The target is a bacterial toxin of the HigB family, part of a type II toxin-antitoxin system. Its binding site is a patch of β-sheet and neighboring loops, with a helix along one edge. A helical minibinder of 76 residues lies across it, making contact through its second and third helices. All structures and effects on binding described here come from computation, and none has been checked by experiment.

Target sequence: MRVFVKKTLRNYWLSHAETKSQLDSWYKVAVKSEWKNPHDIKAMYPKASIIANNRVVFDIVGGNYRLIVKFNYEFGWAFIRFIGTHSEYNNIDATEI

Starting binder sequence: MSDKEIFKEAIKRLKKKFGKDWSEDLQEGAEAFVDDEIDEYELEGSDVSLEKIIKKADKLLKETVAHKKAKKKKKQ

Modelled complex:
């Protein structure tokens, strides 16, 4: 997948160092993967939540953080829409962000 | 040119280049790519090059469109 963009993840882990290992690992897996549908993602990330508008929610650091990614499976694109704490995630609409 | 003007001009030229292949989905990726390229120039302290950004974006979008068309042929 092409990920738009690593800078979003890098900037977040620079201010939230405990997230670096899992966000960097997620990025490296994503750029090397060809996910064709949400089931391919779920096979690698069983705890991920598949939601409306082509979005998947990933648990980071035991679920203390949430990563929301919007996918275009036809083009092989992944757009980072949100990275934040579980508390911040509860205050947003994951299907619209 | 300001960063806003560079972004707008880059998208305008890419849209014209791709003609009927341009879509809302292709525009979403083009905008994200061009925005990131402008930010990288600013972080490096380099002068933002409209022409280099368009060349890189054109390569990405052409590869994307070509790969989509190849997938369609394999399904037939």

In the starting model, the binder covers the target's aromatic residues F4, F75, W77 and F79. Around this patch, binder E28 pairs with target K70, binder D36 and D39 with target K7, and binder K68 with target E74. Each round mutates the parent sequence, the best design so far, and is judged against it.

The first round combines E28D and A32R, and predicted affinity decreases sharply. In the parent, binder E28 forms its salt bridge while resting on target F79, and binder A32 lies against target F4 and F79. The variant cannot be placed reliably on the target. A shorter acid may fall short of the lysine, and arginine may crowd the rings, but the two effects cannot be separated.

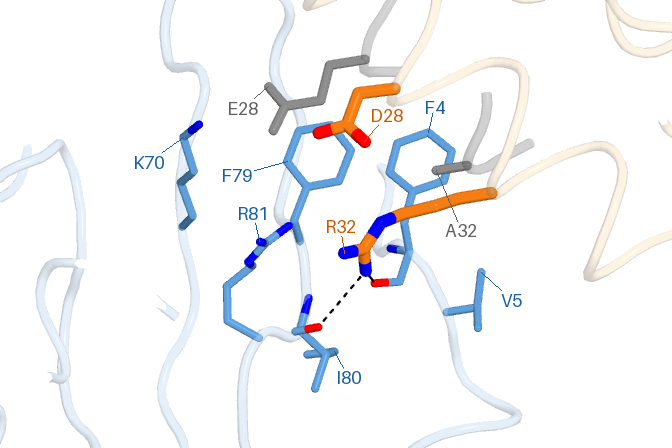
A32R and E28D near target F4, K70, F79 and R81, with old side chains in gray, new ones in orange and target residues in blue. Throughout, dashed lines are the polar contacts of just the one model drawn; only those that persist from model to model count as bonds in the text.

T64F, in the third helix, is predicted to be harmful. Threonine and phenylalanine both contact target F75 and W77, so the ring finds no new partner. Its bulk may hold the helix away from the surface.

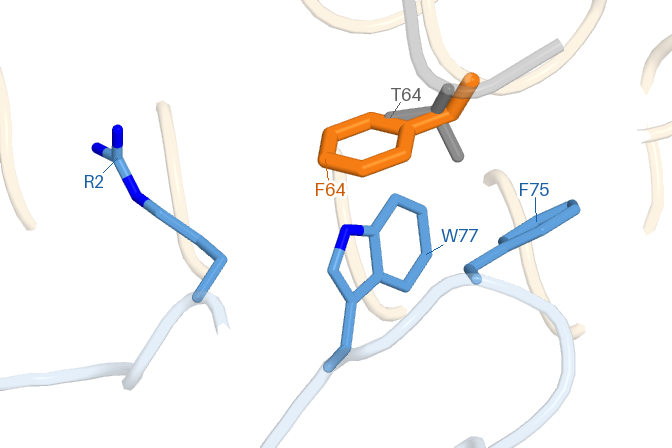
T64F beside target R2, F75 and W77.

With D25H, the design is expected to be a weaker binder. The aspartate hydrogen-bonds to target N72 and touches F75, though it lies near the like charge of E74. Histidine keeps only the F75 contact, suggesting that relief from repulsion does not repay the lost hydrogen bond.

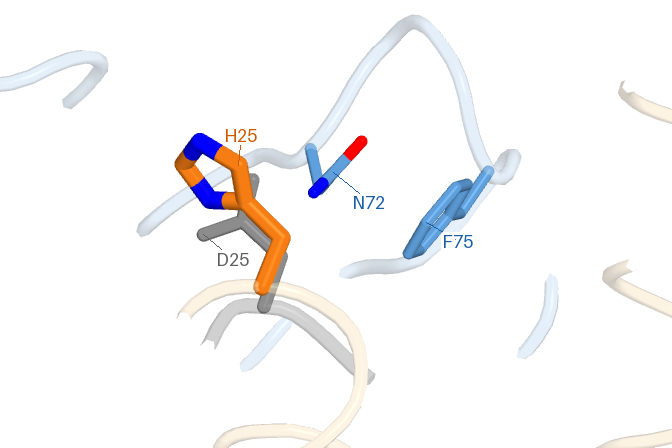
D25H beside target N72 and F75.

A32F underperforms in silico. Phenylalanine meets the same target residues as alanine, F4 and F79. Aromatic rings often associate favorably, but there may be too little room here for another.

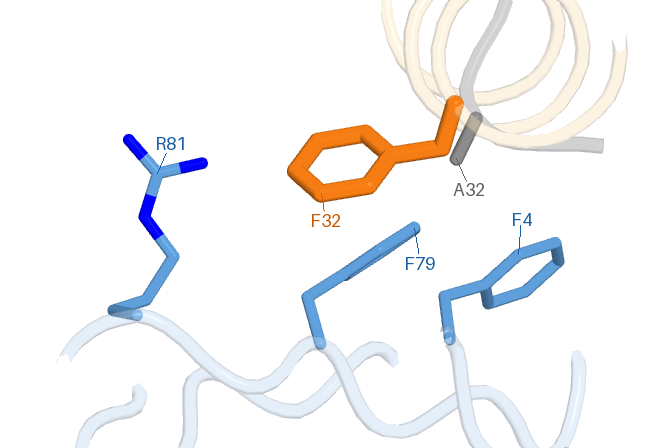
A32F with target F4, F79 and R81.

Pairing D25R with L61F gives a large decrease in predicted affinity. The mutations replace the aspartate that bonds to target N72 and the leucine that leans on target W77, and no dependable binding arrangement emerges. Both add bulk, and either could be responsible.

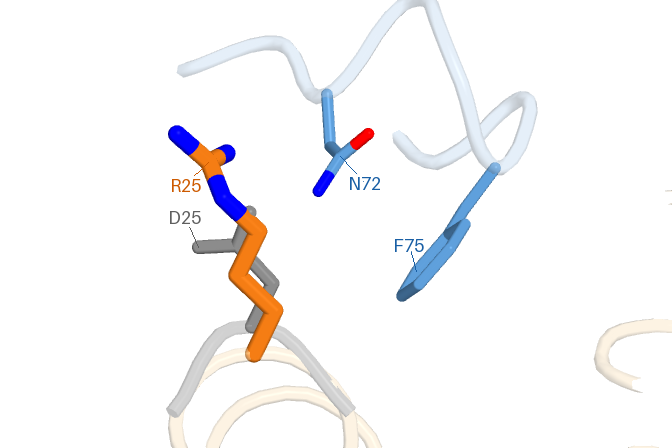
D25R near target N72 and F75.

L60Y is predicted to be harmless but no improvement, and it is not kept. Tyrosine trades leucine's contacts with target R2 and F4 for a hydrogen bond to W77. Meanwhile, binder F33 reaches target R2 and binder L26 leaves target F75. The gains and losses appear to cancel.

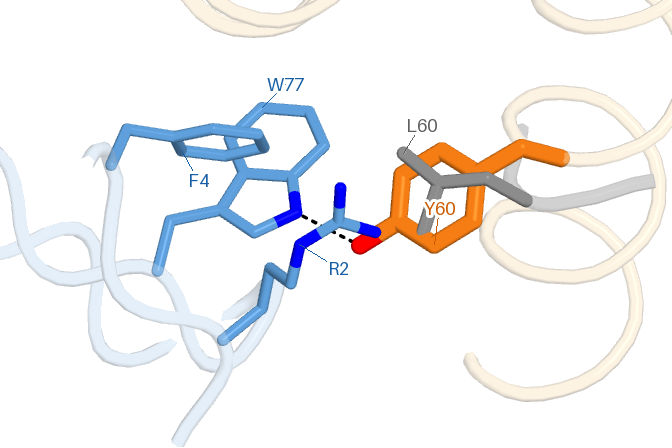
L60Y among target R2, F4 and W77.

The next round introduces A32G and T64A, and predicted affinity increases greatly. Binder G32 only grazes target F4 and V5, while A64 retains threonine's contacts with F75 and W77. Binder E28 gains a salt bridge to target R81, binder F33 meets R2, and binder D35 meets V5. The salt bridges from binder D39 to target K7 and from binder K68 to target E74 disappear, as does binder L60's contact with R2.

Smaller residues plausibly let both helices settle closer to the target, although neither mutation can be credited alone. This double mutant becomes the parent sequence.

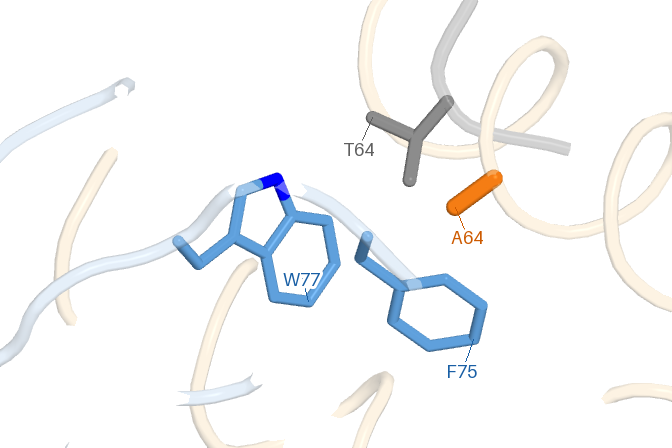
T64A against target F75 and W77.

D25M with L60K is expected to make a much weaker binder. Methionine engages target F75 and W77, which the aspartate now merely brushes. Lysine gives up leucine's contact with W77 and puts a positive charge near target R2, a likely source of repulsion. Binder D36 gains a salt bridge to R2 but leaves V5, while the bridge from binder E28 to R81 and binder L61's contact with W77 are lost. Either mutation may contribute.

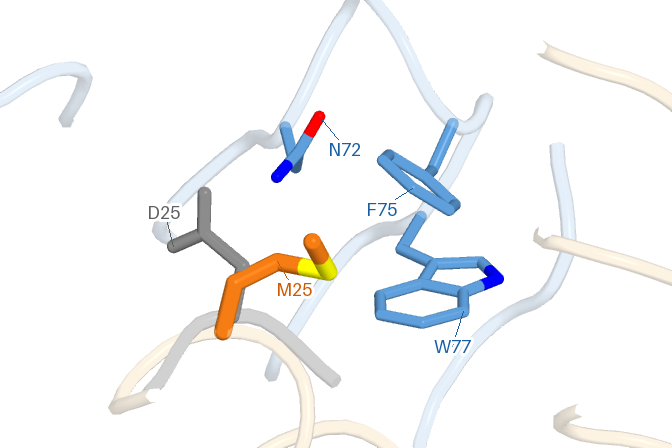
D25M with target N72, F75 and W77.

D39E is predicted to be very harmful. Both acids lie against target K7 and form a salt bridge with R10, and the only contact lost is between binder L43 and R10. The extra methylene may displace that arginine, but the contacts do not explain so large an effect.

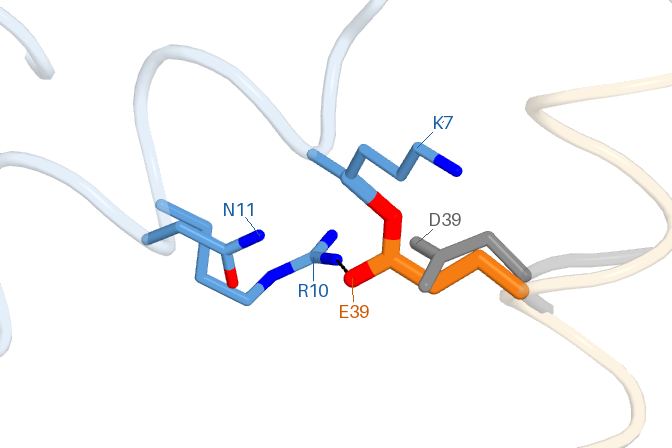
D39E beside target K7, R10 and N11.

Together, D25F and G32D underperform badly in silico. Both original residues make only glancing contact, yet replacing them leaves the complex without a well-defined structure. Burying a carboxylate near target F4 and V5 would be costly, and phenylalanine may fit poorly beside target N72. This round cannot distinguish the two.

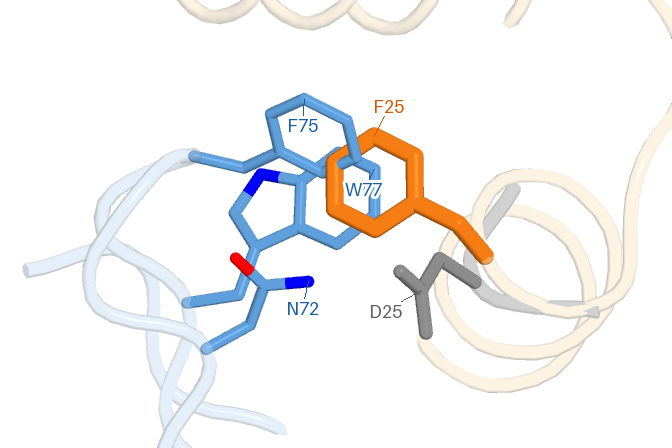
D25F near target N72, F75 and W77, with the variant overlaid on the parent's pose.

L61V leaves predicted affinity about unchanged, and the parent sequence stays. The shorter valine loses contact with target W77, while binder L60 picks up target R2 and binder H67 picks up F75. Position 61 seems to offer a contact the interface can spare.

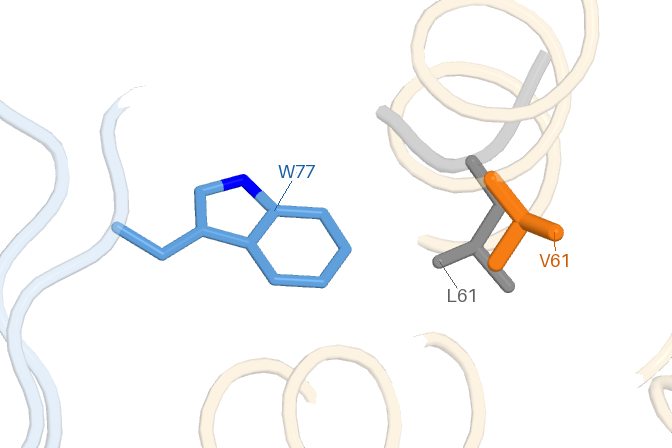
L61V near target W77.

When G32D is combined with K71E, predicted affinity decreases steeply, and again the binder finds no convincing placement. Binder K71 only skims target E74, but glutamate there would bring two acids together. Both variants containing G32D lose a defined pose, which casts suspicion on aspartate at 32 without isolating its effect.

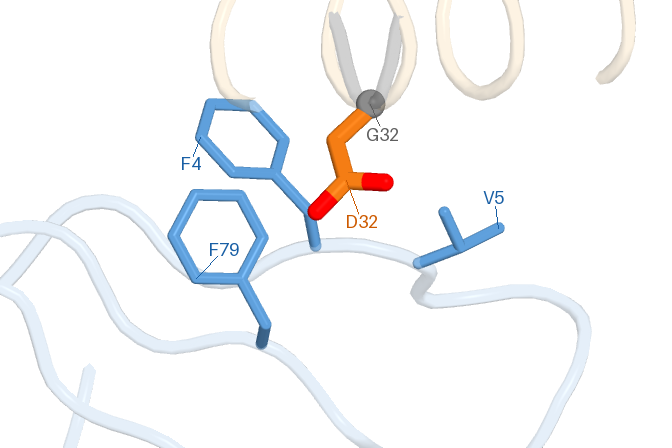
G32D by target F4, V5 and F79, with the variant superimposed on the parent's pose.

A64I is expected to yield a far weaker binder. Isoleucine still touches target F75 and W77, but binder L60 and L61 both lose W77, and binder H67 loses a hydrogen bond to the backbone of target E74. Binder D25 also comes near the like charge of E74. New salt bridges, from binder D36 to target R2 and from binder K71 to E74, do not compensate. As with phenylalanine at this position, the larger side chain probably props the helix away.

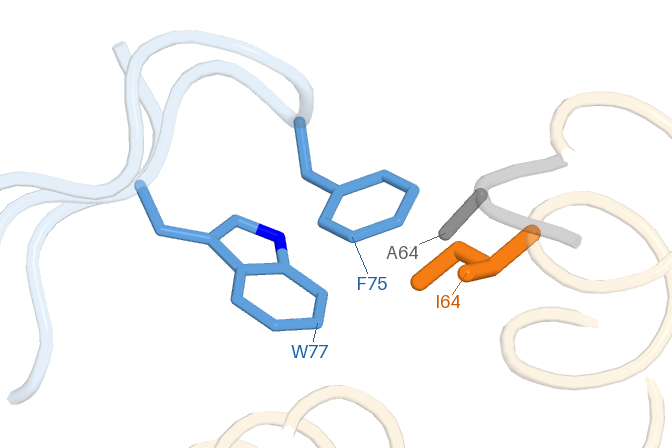
A64I against target F75 and W77.

F33P is predicted to be severely harmful. Phenylalanine covers target R2 and F4, whereas the proline variant has no reliable bound structure. Proline removes most of that covering surface and lacks the backbone NH needed within a helix, so it may also distort the binder.

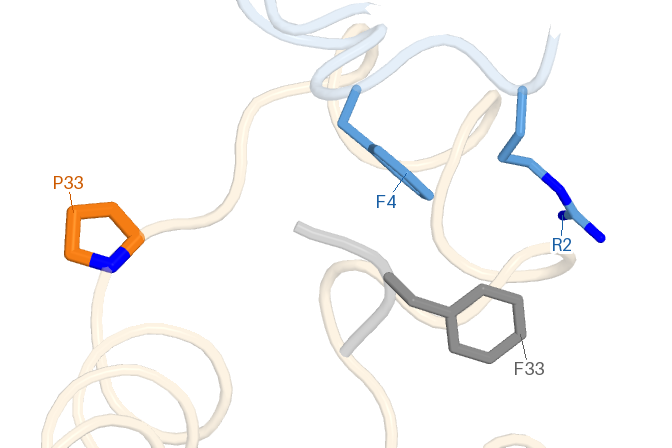
F33P near target R2 and F4, with the variant laid over the parent's pose.

On its own, D25F underperforms by a wide margin in silico. The ring makes fuller contact with target N72 and F75 than aspartate does, but binder E28 loses its salt bridge to target R81. The same bridge vanished in the D25M variant, suggesting that bulk here shifts the second helix. D25F alone could therefore explain much of the earlier decline with G32D.

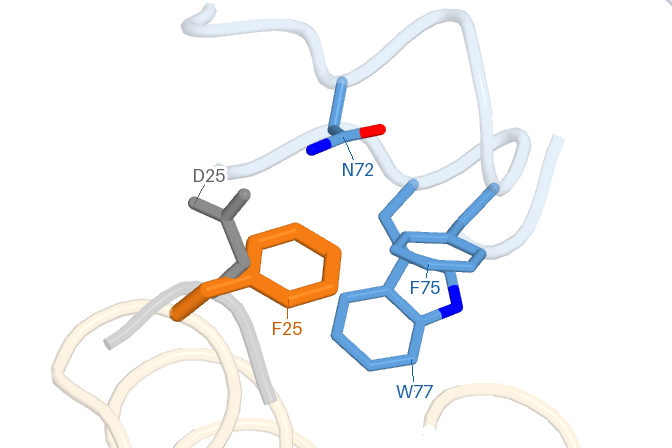
D25F beside target N72, F75 and W77.

With F33M, predicted affinity increases. Methionine preserves the contacts with target R2 and F4, binder D36 gains a salt bridge to R2, and binder L61 leaves target W77. A flexible hydrophobic chain may fit here better than a rigid ring. The new bridge is unlikely to be the whole explanation, since it also appeared in variants that fared poorly. F33M is carried into the parent sequence.

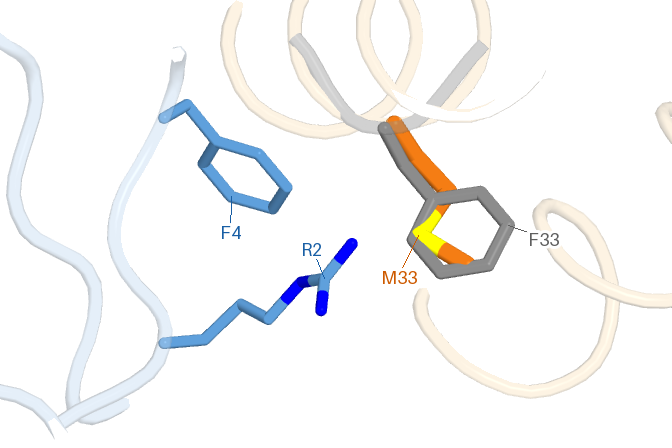
F33M against target R2 and F4.

Y41F is predicted to be neutral and is not adopted. Neither side chain makes lasting contact with the target, so removing the hydroxyl presumably matters little.

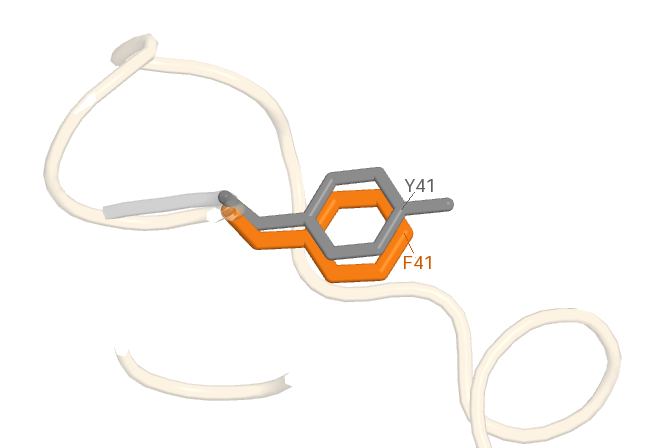
Y41F, with no target residue close enough to be shown.

The best design carries A32G, F33M and T64A. It has a confidently modeled interface and is expected to be a much stronger binder than the starting design.

Final binder sequence: MSDKEIFKEAIKRLKKKFGKDWSEDLQEGAEGMVDDEIDEYELEGSDVSLEKIIKKADKLLKEAVAHKKAKKKKKQ

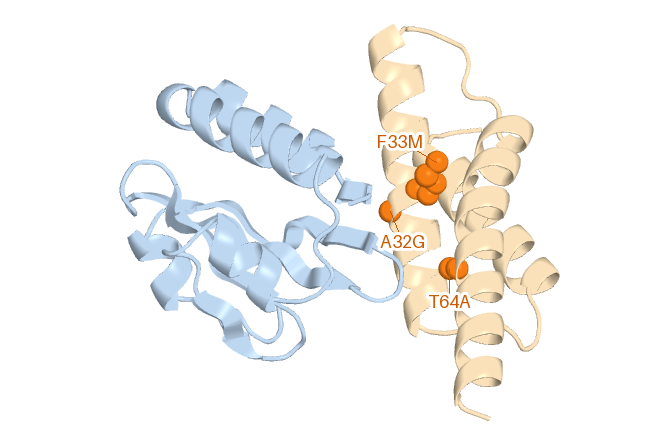
The final complex, with the target in pale blue, the binder in pale orange and side chains that differ from the start as orange spheres.

The predictions favor a binder that lies close against this target's aromatic patch. That means small residues at binder positions 32 and 64, with glycine and alanine the best pair tried, and a hydrophobic residue at 33, preferably methionine, over target R2 and F4. Binder L60 and A64 cover target W77, binder A64 and K68 meet F75, and binder H67 rests against E74.

The target's basic rim is matched by acids on the binder's second helix: E28 pairs with target K70 and R81, D35 with K7, D36 with R2, and D39 with R10, which binder L43 also contacts. Aspartate is preferred to glutamate at 39, and to every replacement tried at 25. Conservative changes at 41 and 61 appear tolerated. The models disfavor bulk at 25, 32 and 64 and proline at 33. On the less direct evidence of paired mutations, they also discourage a charge at 32 or a lysine at 60 facing target R2.